The starting design is a 63-residue minibinder that finds no well-defined seat on its target, a C2H2-type domain-containing protein. All the structures here, and the effects on binding judged from their interfaces, are computed rather than measured.

The target sequence: MGVAYNLTCKRCSYNQNVFLGIGFRYMYLTDILEWYEEPIGKERLREFSKDEITKHVCYHGLYLCNECKFLLNAVYLHLESHSDIYTNRYNCPRCSGVMPAKPIDDEIEAVALACPDCGHANLVCRSYMDWD

The starting binder sequence: GYRATFYDEDKDFMLRVQENVKQQGPAEFELRKGTKKGKNVYLLYLFAAKNSPQEIIERIVNQ

This is the structural model for those sequences.
């Protein structure tokens, strides 16, 4: 099950909705392949789907740019078989820096996140929707 | 279809969510009262929304 959060800054007008977690369509590779759109990862999904022992981890996460502190809400996809491993990677859409290999691992409501726009206040996190 | 549950302490916000959901088609749901994380909230259930939860929220935010 997934949860949607609103992230707001007390100091400036920053306001971001983020979708985190896993829903019904993330459970099987065949379902993921239907909605996954990034071309490189989609081709890797097709390749790994041919191997019935493939393990996967797929969820919506929040990536924190180490360079400029931009927050990217995006799909984490990890595929592992006998002979191959694939993990999708992102570049920061704001500064082009390489994003961390994994989203923030901690519970979002417990993490102190600086405002990506002003940098002078931590974001206020509020959940408002469960999704699947 | 898609399933989602929207909730918030603020009734006026939830009424705006309800109005935006009605604009998406015939899958209308009543606003209810409940509890989330120990707080009293208003809830709206979607059982068969034609748009994904992400698309629904994007429409609310972009209005």
């Amino acid at each position: 099950m997934g949860v949607a959060y609103n992230l707001t800054c007390k100091r400036c007008s920053y306001n971001q909705n983020v979708f985190l977690g896993i829903g019904f369509r993330y459970m099987y590779l065949t379902d993921i392949l239907e909605w996954y759109e990034e071309p490189i990862g989609k081709e890797r999904l097709r390749e790994f789907s041919k191997d019935e022992i493939t393990k996967h981890v797929c969820y919506h996460g929040l990536y924190l740019c180490n360079e400029c502190k931009f927050l990217l809400n995006a799909v984490y996809l990890h595929l592992e078989s006998h002979s191959d491993i694939y993990t999708n990677r992102y570049n920061c859409p704001r500064c082009s820096g390489v994003m961390p290999a994994k989203p923030i691992d901690d519970e979002i409501e417990a993490v102190a996140l600086a405002c990506p726009d002003c940098g002078h206040a931590n974001l206020v996190c509020r959940s408002y929707m469960d999704w699947d | 279809g898609y399933r989602a549950t929207f909730y918030d302490e603020d009734k006026d916000f939830m009424l705006r969510v309800q109005e935006n959901v009605k604009q998406q088609g015939p899958a209308e749901f009543e606003l209810r009262k409940g509890t989330k994380k120990g707080k009293n909230v208003y809830l709206l259930y979607l059982f068969a929304a034609k748009n994904s939860p992400q698309e629904i929220i994007e429409r609310i935010v972009n209005q």

The first design carries F6I, in the binder's first strand, where the uncertain starting pose leaves the phenylalanine's contacts unknown. Predicted binding is stronger, and the substitution is kept. The binder now settles into place with I6 against target M129, which suggests that a compact aliphatic side chain fits beside this methionine better than an aromatic ring.

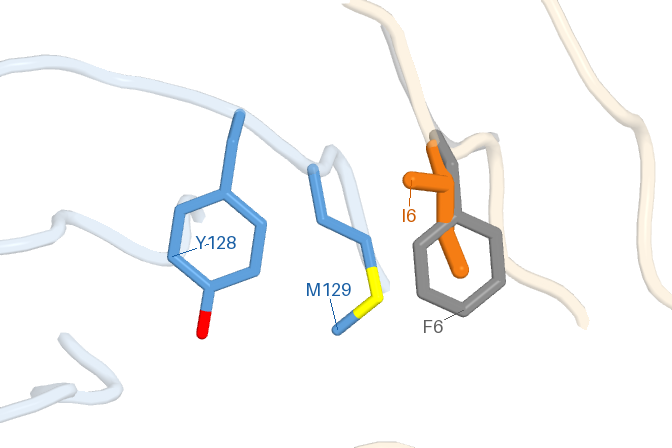
F6I beside target Y128 and M129, with the old side chain gray, the new one orange and target residues blue. In every panel, a dashed line is a polar contact in that particular model; the text counts only contacts that most of the models share.

Y7I/K36Y changes both the first and second strands. Binder Y7 lies along target S127, Y128 and M129, hydrogen-bonding to S127 and pairing backbones with Y128, while binder K36 forms a salt bridge with target D130. The pair makes predicted binding far weaker and is dropped. No reliable pose remains; losing either the tyrosine's contacts or the lysine's charge could be responsible.

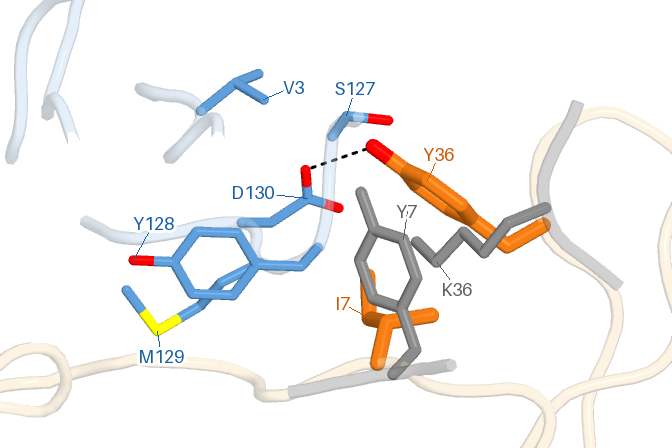
Y7I/K36Y with target V3, S127, Y128, M129 and D130.

Next is R3I/V61D. In the first strand, R3 holds target D132 through a backbone hydrogen bond and a salt bridge; in the second helix, V61 rests on target Y128. Predicted binding is weaker than with F6I alone, and the placement becomes uncertain. One substitution removes a charge pair and the other puts a carboxylate at a nonpolar contact, so both are plausible causes.

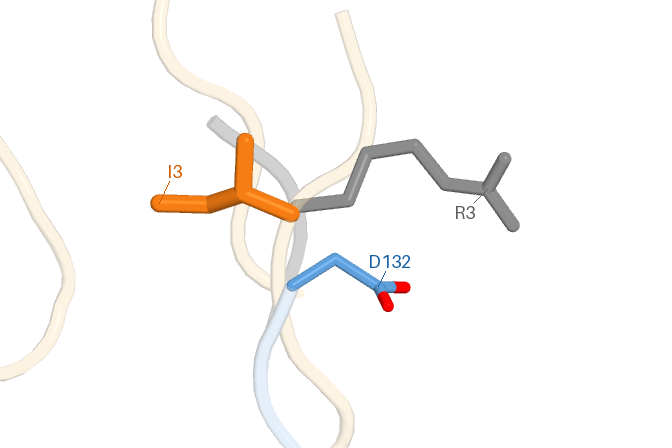
R3I next to target D132.

A4R replaces a small first-strand side chain that touches target M129. The result is weaker predicted binding, with no clear docking arrangement. A long, charged arginine is probably a poor partner for the nonpolar methionine, and alanine stays.

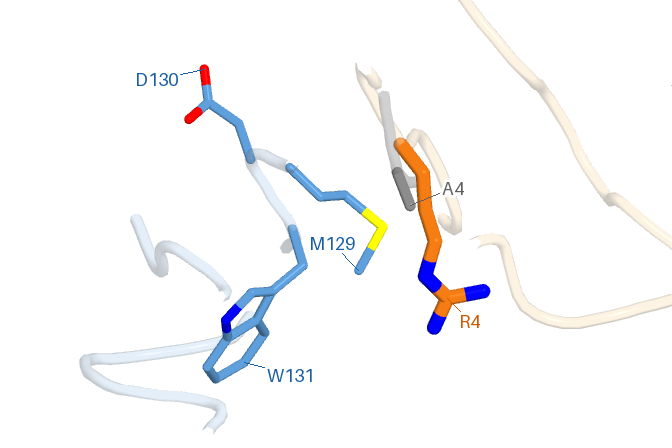
A4R with target M129, D130 and W131.

Y7Q changes only the tyrosine that spans target S127, Y128 and M129. Predicted binding is much weaker, and the binder loses its defined position. Glutamine can still make hydrogen bonds and has the same backbone, so the missing ingredient is likely the broad, rigid ring with its precisely placed hydroxyl.

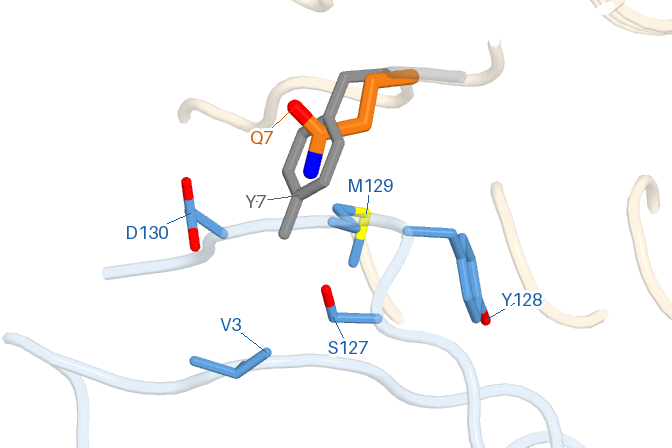
Y7Q among target V3, S127, Y128, M129 and D130.

In Y7E/D8S, the same tyrosine changes along with its neighbour D8, the salt-bridge partner of target R126. This design is predicted to bind far more weakly than the best design so far, and it cannot be placed with confidence. Loss of the ring may be enough, judging from Y7Q, but the cost of removing the aspartate cannot be separated here.

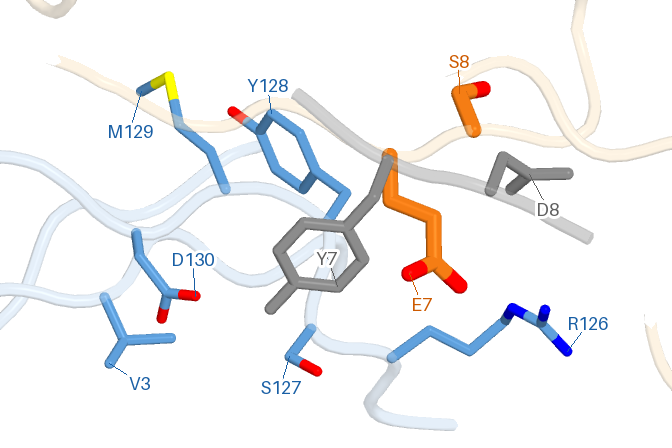
Y7E/D8S with target V3 and the stretch from R126 to D130.

I57S puts a small polar residue in the second helix, where isoleucine contacts target F19, Y128 and M129. Predicted binding strengthens, making F6I/I57S the best design so far. The serine still touches F19 and now hydrogen-bonds to Y128, while binder Y7 gains packing against target D130. The new bond may help directly, and the reduced bulk may let the strand settle more snugly.

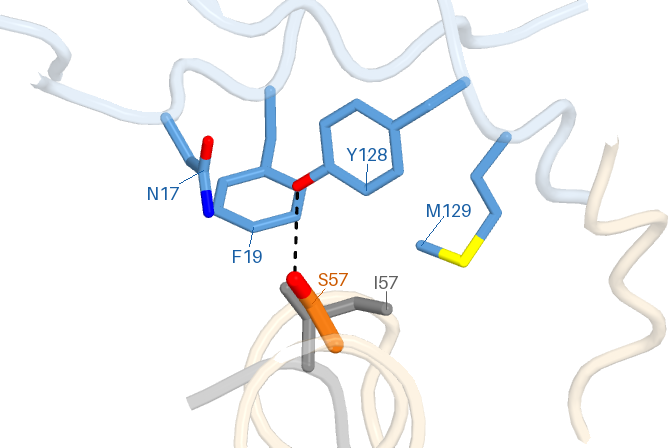
I57S facing target N17, F19, Y128 and M129.

On that background, I6E swaps the isoleucine lying against target M129 for an acid. Predicted binding is far weaker, and no dependable pose emerges. The likely cost is stripping water from a carboxylate beside a methionine that offers it no compensating charge.

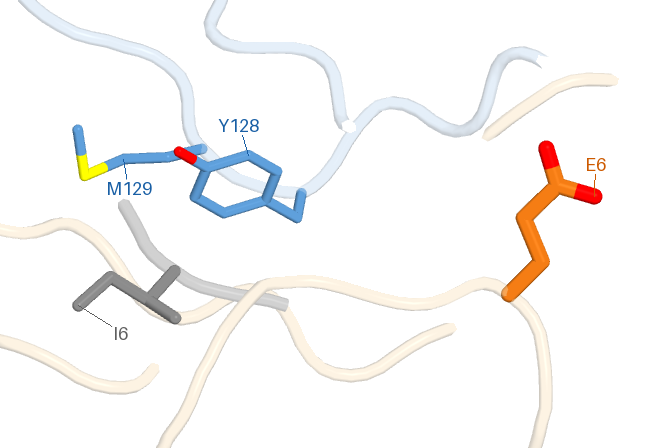
I6E, laid onto the earlier design's pose, with target Y128 and M129.

K36L exchanges the second-strand lysine that pairs with target D130 for leucine. Binding is predicted to be much weaker, and the complex is no longer well defined. Leucine offers hydrocarbon but no charge, so this single substitution points to the salt bridge as an important anchor, consistent with Y7I/K36Y.

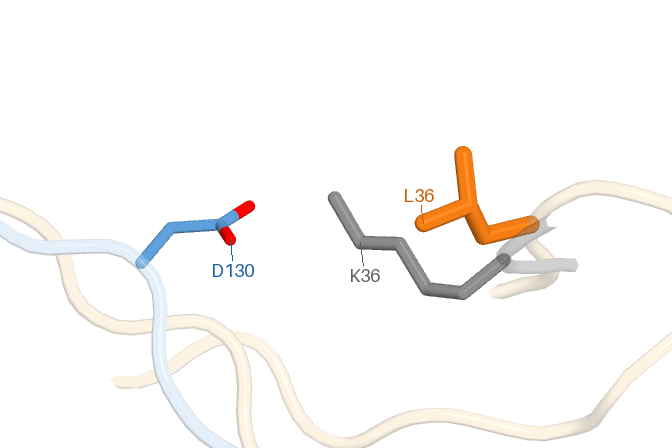
K36L near target D130, superimposed on the earlier design's pose.

I56R alters a second-helix residue that only grazes target M129. Predicted binding becomes far weaker, with no settled pose. So faint a contact does not explain the loss; perhaps the isoleucine supports the binder's own fold, or arginine is poorly tolerated so near the methionine.

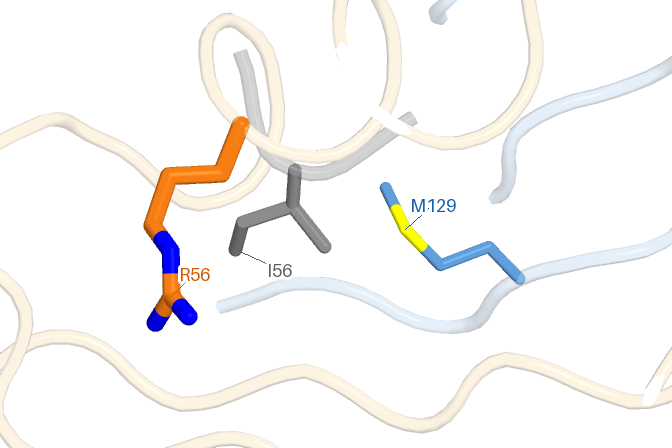
I56R beside target M129.

With I6T, the isoleucine on target M129 becomes a smaller, polar residue that is also beta-branched. Predicted binding is weaker. Threonine keeps the M129 contact and adds a hydrogen bond to the backbone of target Y128, but that apparently does not repay the lost nonpolar surface. Isoleucine is retained.

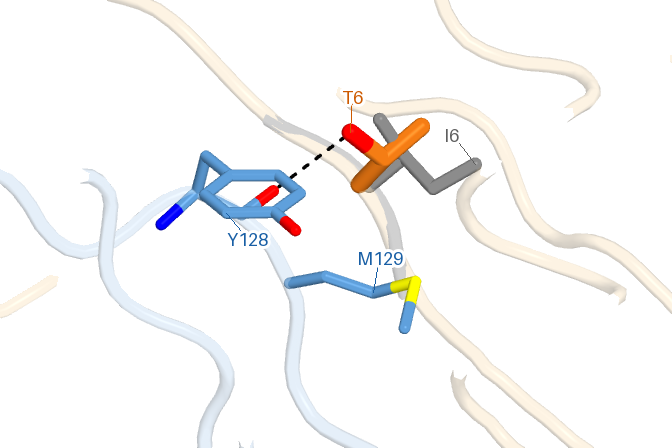
I6T with target Y128 and M129.

Y7W offers a larger ring in place of the tyrosine, which now covers target S127 through D130 and hydrogen-bonds to both S127 and D130. The design has weaker predicted binding. Tryptophan preserves the packing and the backbone pairing with target Y128, but loses the bonds to S127 and D130. An aromatic ring thus seems to hold the pose, with tyrosine's hydroxyl adding a further grip.

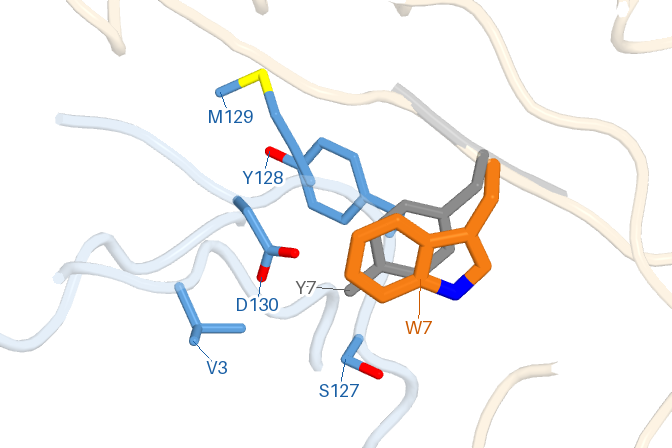
Y7W alongside target V3, S127, Y128, M129 and D130.

A4I enlarges the first-strand alanine that sits against target M129. Predicted binding is stronger, and the substitution joins F6I/I57S. The partner is still M129, so no new contact accounts for the gain. Isoleucine may fill the space more fully, without the charge that arginine brought, and it also suits a strand better than alanine does.

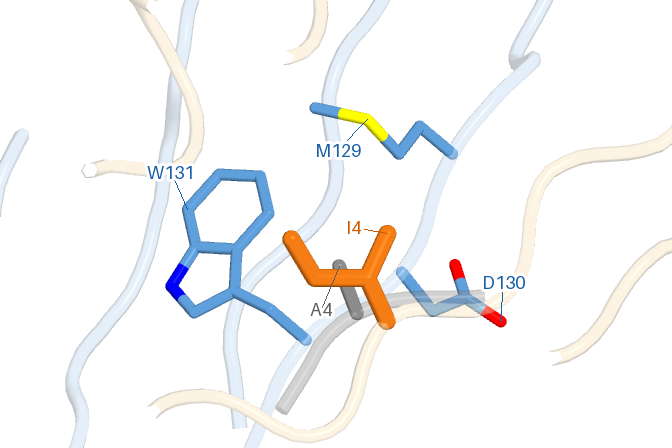
A4I beside target M129, D130 and W131.

F29I/I60A changes a loop residue and a second-helix residue, neither in steady contact with the target. Together they give stronger predicted binding, and both are carried forward. The new side chains make no consistent contact either, but binder Y2 now reaches target G23, and binder S57 meets target M129. A small adjustment of the fold could explain this, though neither substitution can be credited alone.

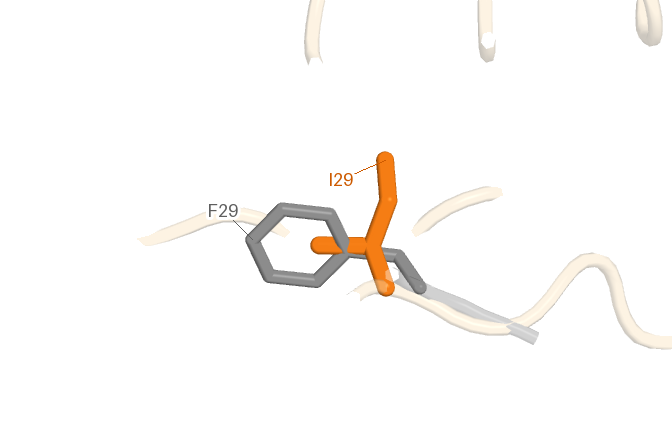
F29I, with no target residue near enough to be drawn.

D8Q replaces the first-strand aspartate paired with target R126 by a neutral amide. Against the best design so far, predicted binding weakens. Glutamine only brushes R126, and binder Y2 loses its contact with target G23. The negative charge probably helps pin this end of the strand, so D8 stays.

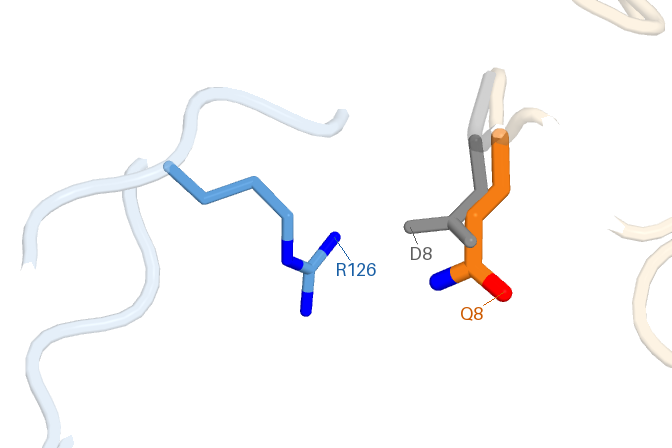
D8Q opposite target R126.

In T5F/K37E, the first-strand threonine shares a backbone hydrogen bond with target D130, and the loop lysine lies against target E109 and forms a salt bridge with it. Predicted binding is far weaker, and the binder's position becomes unreliable. Reversing the charge would set two acids face to face, while phenylalanine might crowd the paired strands; either could contribute.

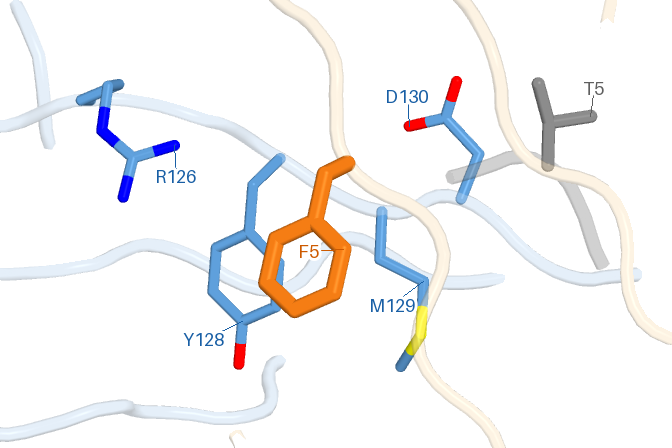
T5F, laid onto the earlier design's pose, with target R126, Y128, M129 and D130.

S52P/S57A replaces two serines. S52, in a loop, has no lasting target contact, whereas S57 touches target F19 and M129 and hydrogen-bonds to Y128. This design is predicted to bind much more weakly. P52 likewise makes no steady contact, and A57 merely skims M129. Binder I4 gains target W131, but binder Y2 loses both W131 and G23. The serine at 57 probably offers more than small size, although proline could also shift the helix that follows it.

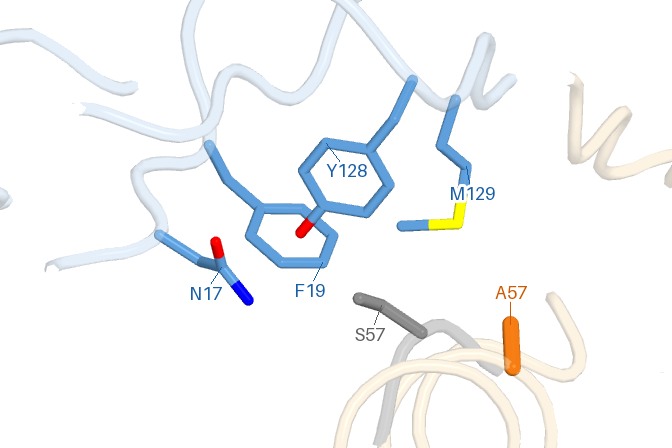
S57A with target N17, F19, Y128 and M129.

The best design of the series is A4I/F6I/F29I/I57S/I60A, with far stronger predicted binding than the start and a confidently modelled interface.

Its sequence: GYRITIYDEDKDFMLRVQENVKQQGPAEIELRKGTKKGKNVYLLYLFAAKNSPQEISERAVNQ

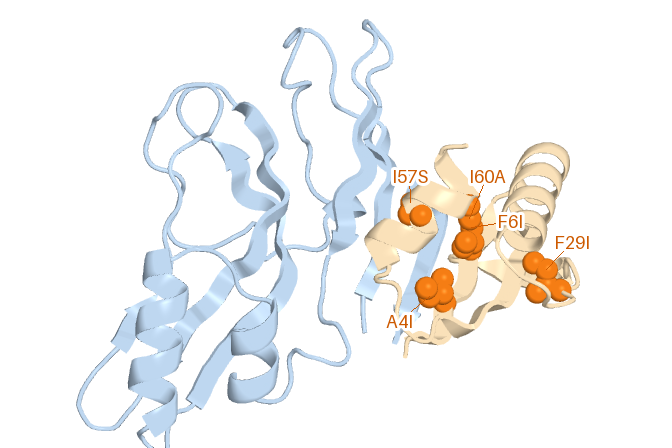
The whole final complex, with the target pale blue, the binder pale orange and side chains that differ from the start as orange spheres.

For this target, the predictions favor a binder strand running alongside target R126 to D132, with backbone hydrogen bonds from binder R3, T5 and Y7 to target D132, D130 and Y128, respectively. Binder positions 4 and 6 do best with branched nonpolar side chains against target M129, isoleucine leading among those tried. Position 7 favors tyrosine, apparently for both its ring and its hydroxyl.

Around that strand, the models favor complementary charges: binder D8 with target R126, K36 with D130, R3 with D132 and K37 with E109. Single substitutions support the first two pairs, while the others change only in combination. On the second helix, position 57 favors a small hydrogen-bonding side chain facing target Y128. Binder P53, Q54, V61 and N62 extend the interface to target W131, F19, Y128 and N17, respectively, and binder Y2 covers target G23, F24 and W131, though none of these is tested alone.

The predictions argue against placing charge near target M129 at binder positions 4, 6 or 56, removing the ring at position 7, or breaking the salt bridges. They also caution against treating a residue that scarcely touches the target as free to change.